# Fitting a nanobody to an HxlR-type helix-turn-helix protein

The starting design is a 113-residue nanobody that lies across helices, strands and a loop of its target, a bacterial HTH hxlR-type domain-containing protein. Every structure and binding effect described here is computed, not measured.

Target sequence: MQTNTDTERASCIVERTLDVIGGRWKVLILRELFQGVKRFNELQRALKGITQKMLTQQLREMESHGIVHREIYLQVPPKVEYSLTPLGESLKPIIDAMHEWGVKYLNQNN

Starting nanobody: DVQLVESGGGLVQPGGSLRLSCAASESIFSWFIMAWYRQGPGEQRELVAVINEDGNTAYADSVKGRFTISRDNAKNMVYLLMSNLRPEDTAVYYCNRYPPAPWGQGTQVTVSS

Predicted complex (target, then binder):
């Protein structure tokens, strides 16, 4: 165990990215929101198997990270829409790269 | 699971006031838009008031100026102060949130002379 070289361990900025997009659901939510503005029920239907509680938690976290915007049209009845912020939109090349890598990875075992 | 418990209903004369309360068993209560609904005999449930996380409100025209929705995020409570009550306000009152939770039992408000 090495105690003498904290500077030799690379600061992993990728871990900071994972703090923002980590887990299964956030990547899938991003892919839905790249298509455009969505309402809660549209996201829930697109993400098969996600519970309302889980989707709520994911959206709240993505909002707090500044990558999702929740727009509330306060009226009777209310309309609530979710979209990507400019920061959220900037993740598209990363998500696309993950997709391309995954396709190649899966094809190698065939 | 979220549970919503309404209380504070009762019998009141026209022109009177009541304050309804809604307790939510929700750890992230402050994130939700909260709302009050009512359902009169033989009628569909109708939305009467909404409040967002910032405390901004909107009201159905039938209650505007007479009802006030408020929330206490520290206590996970939503309130409906009803003033200048009329017989047509007679209904079972329910709270809920967006996205919707299972409905509670509601609280009966009866406005009658």
């Amino acid at each position: 165990m090495q105690t003498n070289t904290d500077t030799e361990r690379a600061s992993c900025i990728v871990e900071r990215t994972l703090d923002v997009i980590g887990g299964r659901w956030k990547v899938l939510i991003l892919r839905e929101l790249f298509q455009g503005v969505k309402r809660f029920n549209e996201l829930q239907r697109a993400l098969k198997g996600i519970t309302q509680k889980m989707l709520t938690q994911q959206l709240r976290e993505m909002e707090s990270h500044g990558i999702v915007h929740r727009e509330i049209y306060l009226q009777v009845p209310p309309k609530v829409e979710y979209s990507l912020t400019p920061l959220g939109e900037s993740l598209k090349p990363i998500i696309d790269a993950m997709h391309e890598w995954g396709v190649k990875y899966l094809n190698q075992n065939n | 699971d979220v549970q919503l418990v309404e209380s504070g209903g009762g019998l009141v004369q026209p022109g009177g006031s009541l304050r309804l309360s809604c307790a939510a068993s929700e750890s992230i209560f402050s994130w939700f838009i909260m709302a009050w609904y009512r359902q009169g005999p033989g009628e569909q449930r109708e939305l009467v008031a909404v409040i967002n996380e910032d405390g901004n409100t909107a009201y159905a025209d039938s209650v505007k100026g007479r009802f006030t929705i408020s929330r206490d995020n520290a206590k996970n409570m939503v309130y409906l102060l009803m003033s200048n009550l009329r017989p047509e306000d007679t209904a079972v009152y329910y709270c809920n949130r967006y996205p919707p939770a299972p409905w509670g039992q509601g609280t009966q408000v009866t406005v009658s002379s």

Numbering is sequential along each chain and follows no antibody scheme. In the binder's CDR1, Trp31 rests against target Thr56, Arg60, Arg70 and Tyr82, with a hydrogen bond to Glu63 and a backbone hydrogen bond to Arg70. Binder Phe32 meets target Thr56, and binder Ile33 meets target Ile72 and Pro78.

CDR2 and framework Leu47 cover the target loop from Leu74 to Pro78, while binder Glu53 pairs with target Arg70. CDR3 reaches target Phe40, Gln52 and Val80. Each candidate alters the incumbent, the best design so far, and is compared with it.

## Around the target's arginines and loop

Problem: Does E53N, in CDR2, weaken or strengthen the binder's grip?

Solution: It strengthens the predicted grip, and E53N is carried forward. Binder Glu53 forms a salt bridge with target Arg70, whereas Asn53 has no steady partner. The contacts do not explain the gain, though a salt bridge may fail to repay the cost of drawing charges out of water.

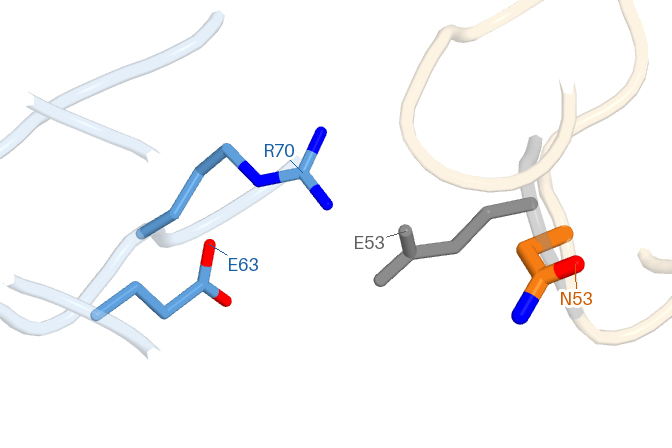
E53N near target Glu63 and Arg70, with the old side chain gray, the new one orange and target residues blue. Here and below, any dashes link polar atoms that lie close in one sampled model; the text goes by what most predictions agree on, which may be fewer bonds.

Problem: Where does I28R in CDR1 with P100S in CDR3 belong: stronger binder, weaker binder or no change?

Solution: A much weaker binder, by prediction. Binder Ile28 leans on target Arg60, and Arg28 loses that contact, perhaps through charge repulsion. Ser100 keeps the proline's backbone hydrogen bond to target Gln52, but nearby CDR3 contacts rearrange. Either substitution could be responsible.

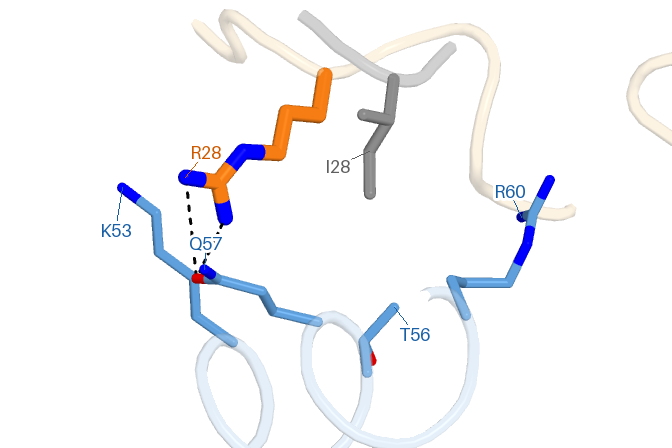
I28R beside target Lys53, Thr56, Gln57 and Arg60.

Problem: Is F32W, in CDR1, neutral for binding?

Solution: No, it is predicted to be detrimental. Trp32 keeps the phenylalanine's contact with target Thr56 and also reaches Phe40. However, binder Pro99 loses target Phe40 and binder Ile28 loses target Arg60, suggesting that the larger ring displaces its neighbours.

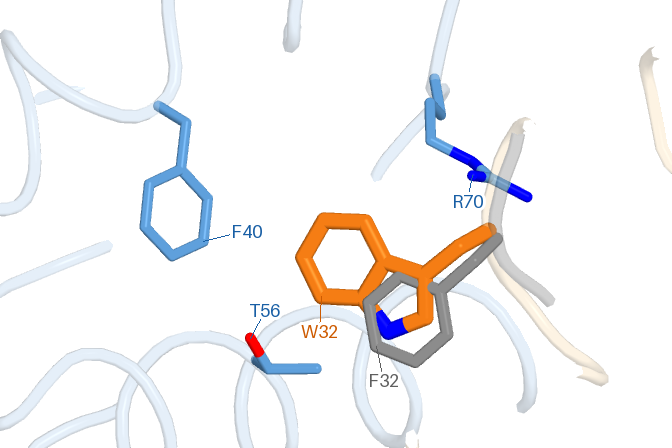
F32W with target Phe40, Thr56 and Arg70.

Problem: Does N56W, in CDR2, weaken binding?

Solution: Yes, predicted binding falls sharply. Both asparagine and tryptophan merely graze target Leu74, so the large ring gains no packing. The contacts leave the size of the loss unexplained.

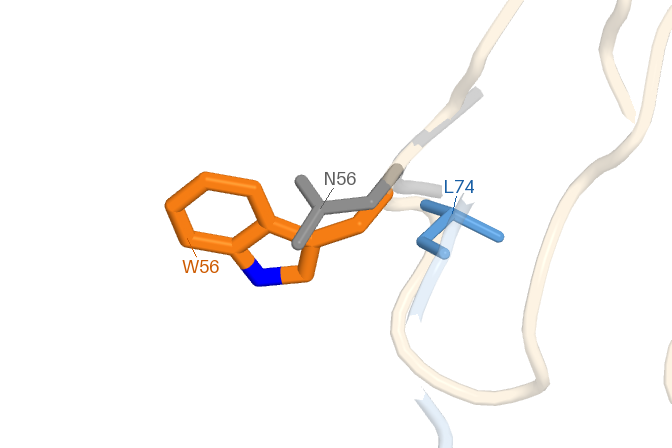
N56W near target Leu74.

## CDR1 and its neighbours on the helices and strands

Problem: Does W31E in CDR1, together with R97H in CDR3, tighten or loosen the grip?

Solution: It greatly loosens the modelled grip. Binder Glu31 only brushes target Arg60 and Arg70, giving up the tryptophan's packing and hydrogen bonds. Binder His97 loses the arginine's hydrogen bond to target Gln52, and the nanobody shifts. The two effects cannot be separated.

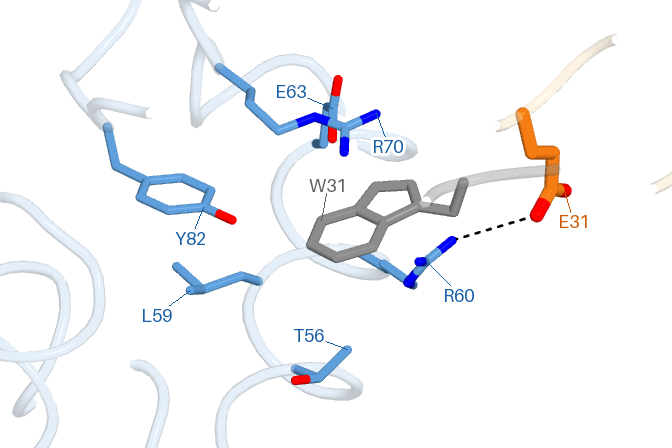
W31E among target Thr56, Arg60, Glu63 and Arg70.

Problem: Sort F32S in CDR1 with A58L in CDR2: stronger, weaker or unchanged?

Solution: Far weaker, as computed. In the incumbent, Phe32 lies on target Thr56, and Ala58 on target Leu74 and Gln75. The candidate cannot be placed reliably, so its contacts are unknown. Losing a ring or crowding the loop could each contribute.

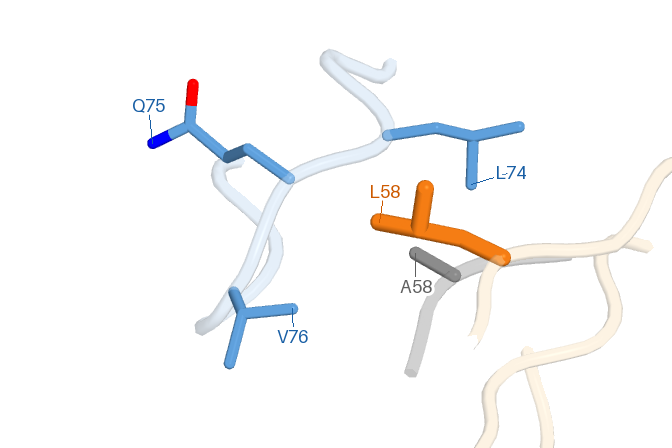
A58L beside target Leu74, Gln75 and Val76.

Problem: Is W31Y a neutral change?

Solution: No, it lowers predicted binding. Binder Tyr31 preserves the tryptophan's packing on target Thr56, Arg60 and Arg70, along with its hydrogen bonds. Yet binder Pro99 loses target Phe40 and Gln52, so the different ring may seat CDR3 less well.

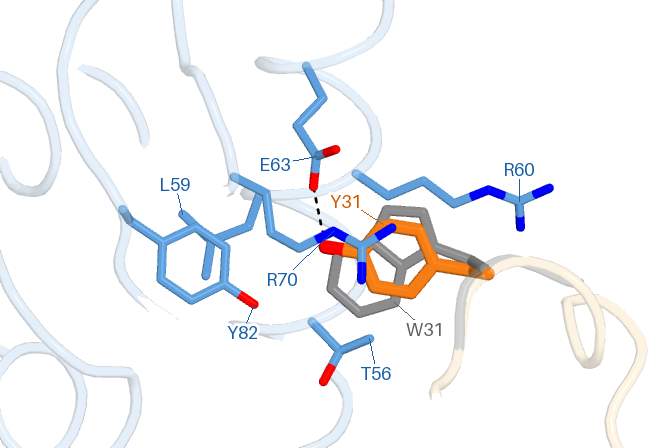
W31Y among target Thr56, Arg60, Glu63 and Arg70.

Problem: Does W31Q weaken binding?

Solution: Yes, the predicted loss is large. Binder Gln31 touches and hydrogen-bonds to target Arg60, but lacks the tryptophan's links to Thr56, Glu63 and Arg70. A flexible amide seems a poor replacement for a broad ring that can lie against arginines.

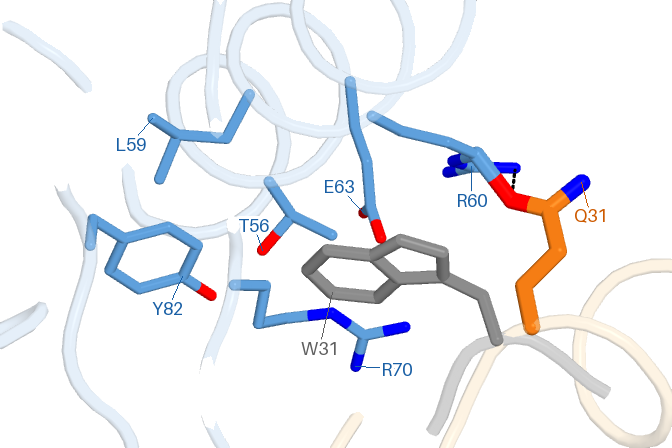
W31Q with target Thr56, Arg60, Glu63 and Arg70.

Problem: Does I33E, in CDR1, strengthen or weaken the hold on the target?

Solution: It severely weakens the expected hold. Binder Ile33 nestles against target Ile72 and Pro78, and with glutamate no dependable arrangement emerges. This nonpolar patch probably tolerates a buried charge poorly.

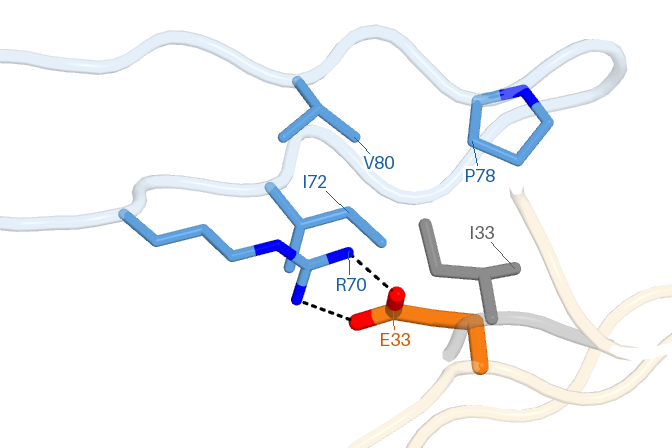
I33E near target Arg70, Ile72, Pro78 and Val80.

Problem: Does W31A with the CDR3 substitution Y98E give a stronger binder, a weaker one or no change?

Solution: The prediction is a far weaker binder. The pair removes the Trp31 ring from the target's arginines and the Tyr98 ring from target Val80. The resulting complex is too uncertain to read, and this candidate alone cannot divide the blame.

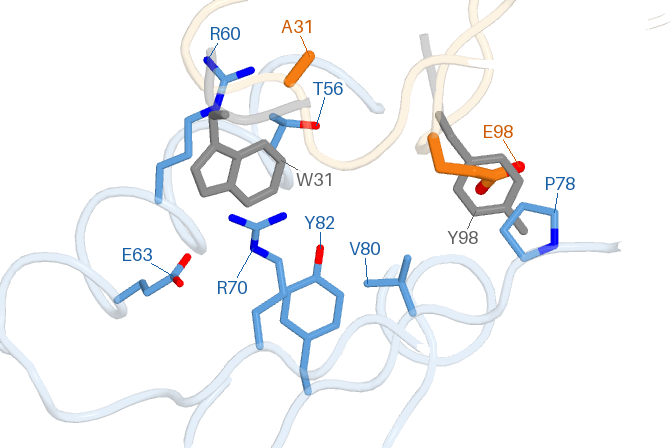
W31A and Y98E with target Arg60, Glu63, Arg70, Pro78 and Val80.

Problem: Is Y98S neutral as far as binding goes?

Solution: Yes, predicted binding is about the same, and the incumbent stays. Binder Tyr98 rests on target Val80, while Ser98 makes no lasting contact. That packing appears dispensable, which hints that the preceding loss comes from W31A or the added charge.

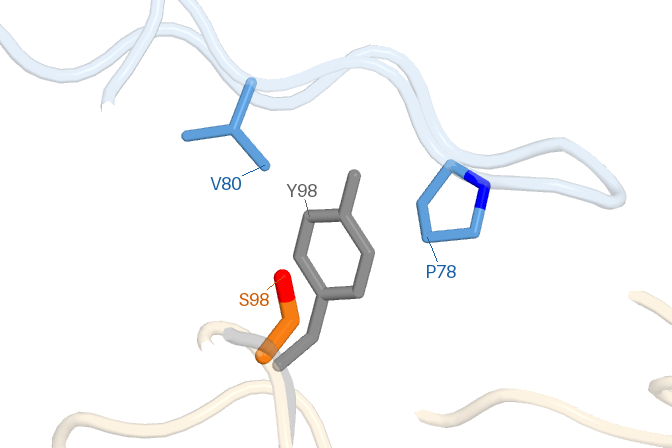
Y98S beside target Pro78 and Val80.

Problem: Does W31G weaken binding?

Solution: Yes, it is predicted to. Binder Gly31 retains only a glancing contact with target Arg70, and binder Ile28 and Pro99 lose packing too. Glycine nevertheless costs less than glutamine, so side-chain size alone cannot explain this position.

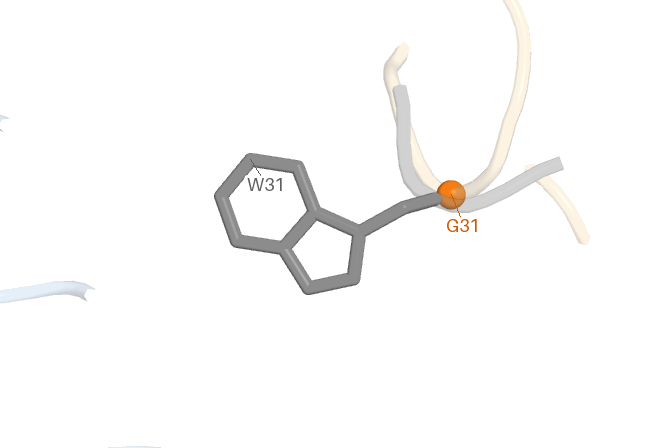
W31G, with the old binder laid onto the new pose and no target residue close enough to draw.

Problem: Do W31Y and I33T together weaken or strengthen the grip?

Solution: They weaken the computed grip greatly. The incumbent's Trp31 and Ile33 sit on the target's helix and strand surface, but this candidate has no trustworthy placement. Since W31Y alone costs less, the smaller, more polar Thr33 probably adds harm near target Ile72 and Pro78.

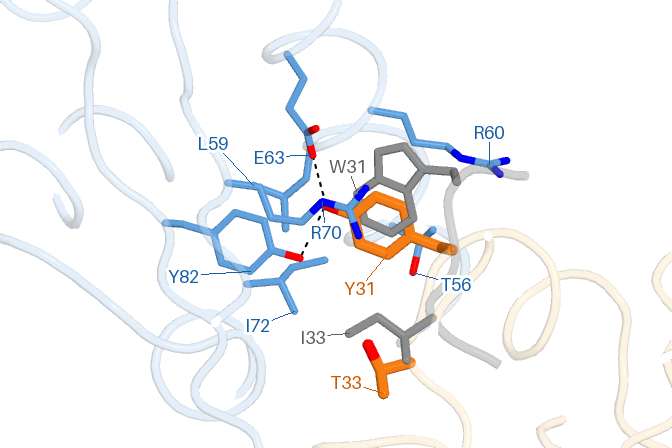
W31Y and I33T with target Arg60, Glu63, Arg70 and Ile72.

## CDR2 along the loop, and the helical contacts

Problem: Which bin suits F32Y in CDR1 with N52G in CDR2: stronger, weaker or no change?

Solution: Stronger, by prediction, and both substitutions join E53N in the incumbent. Binder Phe32 and Asn52 sit against target Thr56 and Leu74 respectively, whereas Tyr32 and Gly52 only skim them. Lighter contact does not itself explain the gain. Glycine might ease the CDR2 backbone, or tyrosine might suit an exposed edge, but neither is tested alone.

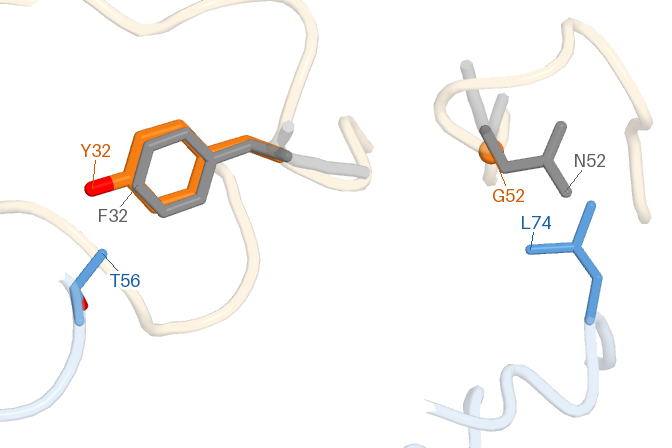
F32Y and N52G with target Thr56 and Leu74.

Problem: Is the CDR2 pair T57L and A58L neutral?

Solution: No, it is predicted to be very detrimental. Binder position 57 still grazes target Leu74, and position 58 still meets Leu74 and Gln75. However, binder Leu47 loses target Pro77 and binder Val50 loses target Leu74, as though added bulk props the loop away. A58L is again paired, so its own share remains uncertain.

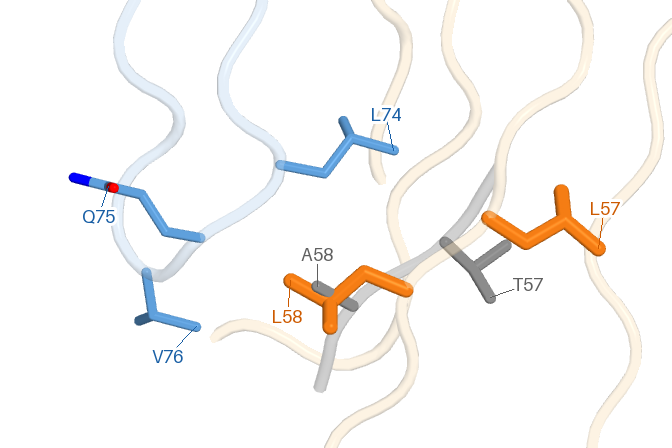
T57L and A58L beside target Leu74, Gln75 and Val76.

Problem: Does N53W weaken binding?

Solution: Yes, modelled binding drops. Binder Asn53 scarcely reaches target Arg70 and Ile72, while Trp53 presses against both. As with glutamate, closer engagement fares worse than asparagine, suggesting that a small, neutral residue suits this spot.

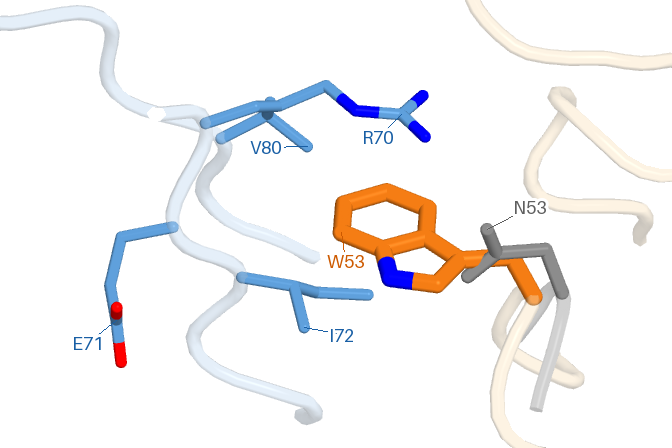
N53W near target Arg70, Glu71, Ile72 and Val80.

Problem: Does P99Y, in CDR3, loosen or tighten the grip?

Solution: It loosens the predicted grip by a wide margin. Binder Pro99 fits against target Phe40 and Gln52, whereas Tyr99 meets target Phe40 and Asn41. Binder Pro100 also loses its backbone hydrogen bond to target Gln52. The rigid proline at 99 probably helps shape CDR3 for that bond.

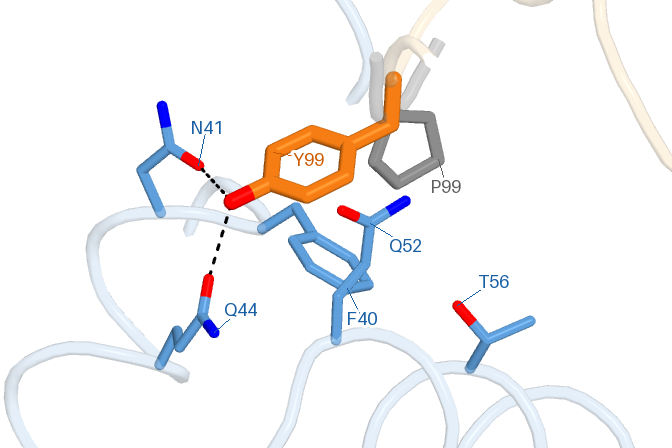
P99Y with target Phe40, Asn41 and Gln52.

Problem: Sort G52L: stronger binder, weaker binder or no change?

Solution: A weaker binder is expected. Binder Leu52 packs against target Ile72 and Leu74, where glycine only brushes Leu74, but binder Val50 loses its own contact with that target leucine. The new side chain seems to compete with existing packing.

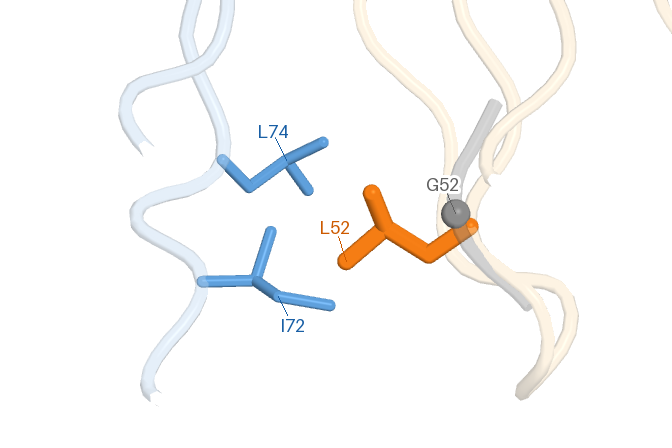
G52L beside target Ile72 and Leu74.

Problem: Is G52W with Y59F, both in CDR2, a neutral change?

Solution: No, predicted binding suffers heavily. Binder Gly52 and Tyr59 lightly touch target Leu74 and Val76 respectively, and the candidate finds no convincing position on the target. Crowding at 52 would agree with the G52L result, although Y59F may contribute.

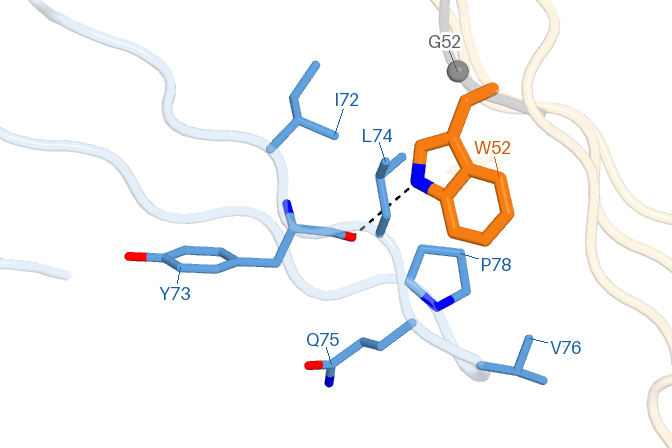
G52W near target Ile72, Leu74, Val76 and Pro78.

## The whole interface

The best design carries F32Y, N52G and E53N. It is predicted to bind far better than the start, and its interface is modelled with confidence.

Final nanobody: DVQLVESGGGLVQPGGSLRLSCAASESIFSWYIMAWYRQGPGEQRELVAVIGNDGNTAYADSVKGRFTISRDNAKNMVYLLMSNLRPEDTAVYYCNRYPPAPWGQGTQVTVSS

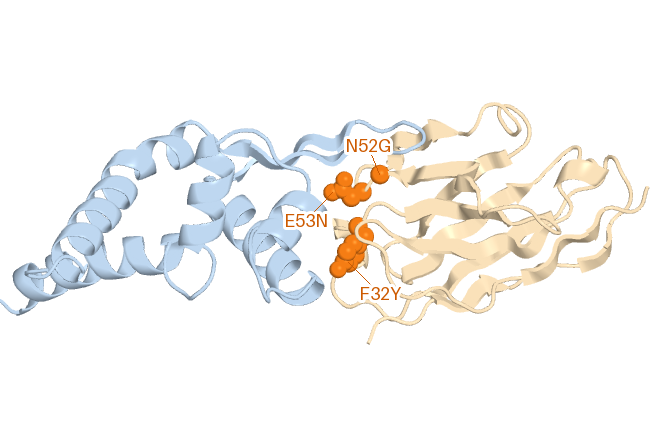
The final complex, with the target pale blue, the binder pale orange and side chains that differ from the start as orange spheres.

In CDR1, the predictions favor tryptophan at 31, spread over target Thr56, Arg60 and Arg70 and hydrogen-bonded to Glu63. Even tyrosine falls short. They also favor nonpolar Ile33 against target Ile72 and, less certainly, Ile28 against target Arg60.

In CDR3, they favor compact Pro99 against target Phe40 and Gln52, with binder Arg97 and the Pro100 backbone hydrogen-bonding to that glutamine. The ring of binder Tyr98 appears optional. Along the target's Leu74 to Pro78 loop, the binder's modest nonpolar Leu47, Val50 and Ala58 supply the packing. Neutral asparagine is preferred at binder position 53, and glycine at 52 is favored in combination with tyrosine at 32.

The predictions argue against a negative charge at binder position 33, tryptophan at 32, tyrosine at 99 and added bulk across CDR2. On this target, a larger side chain often gains contacts of its own while its neighbours lose theirs, and predicted binding falls.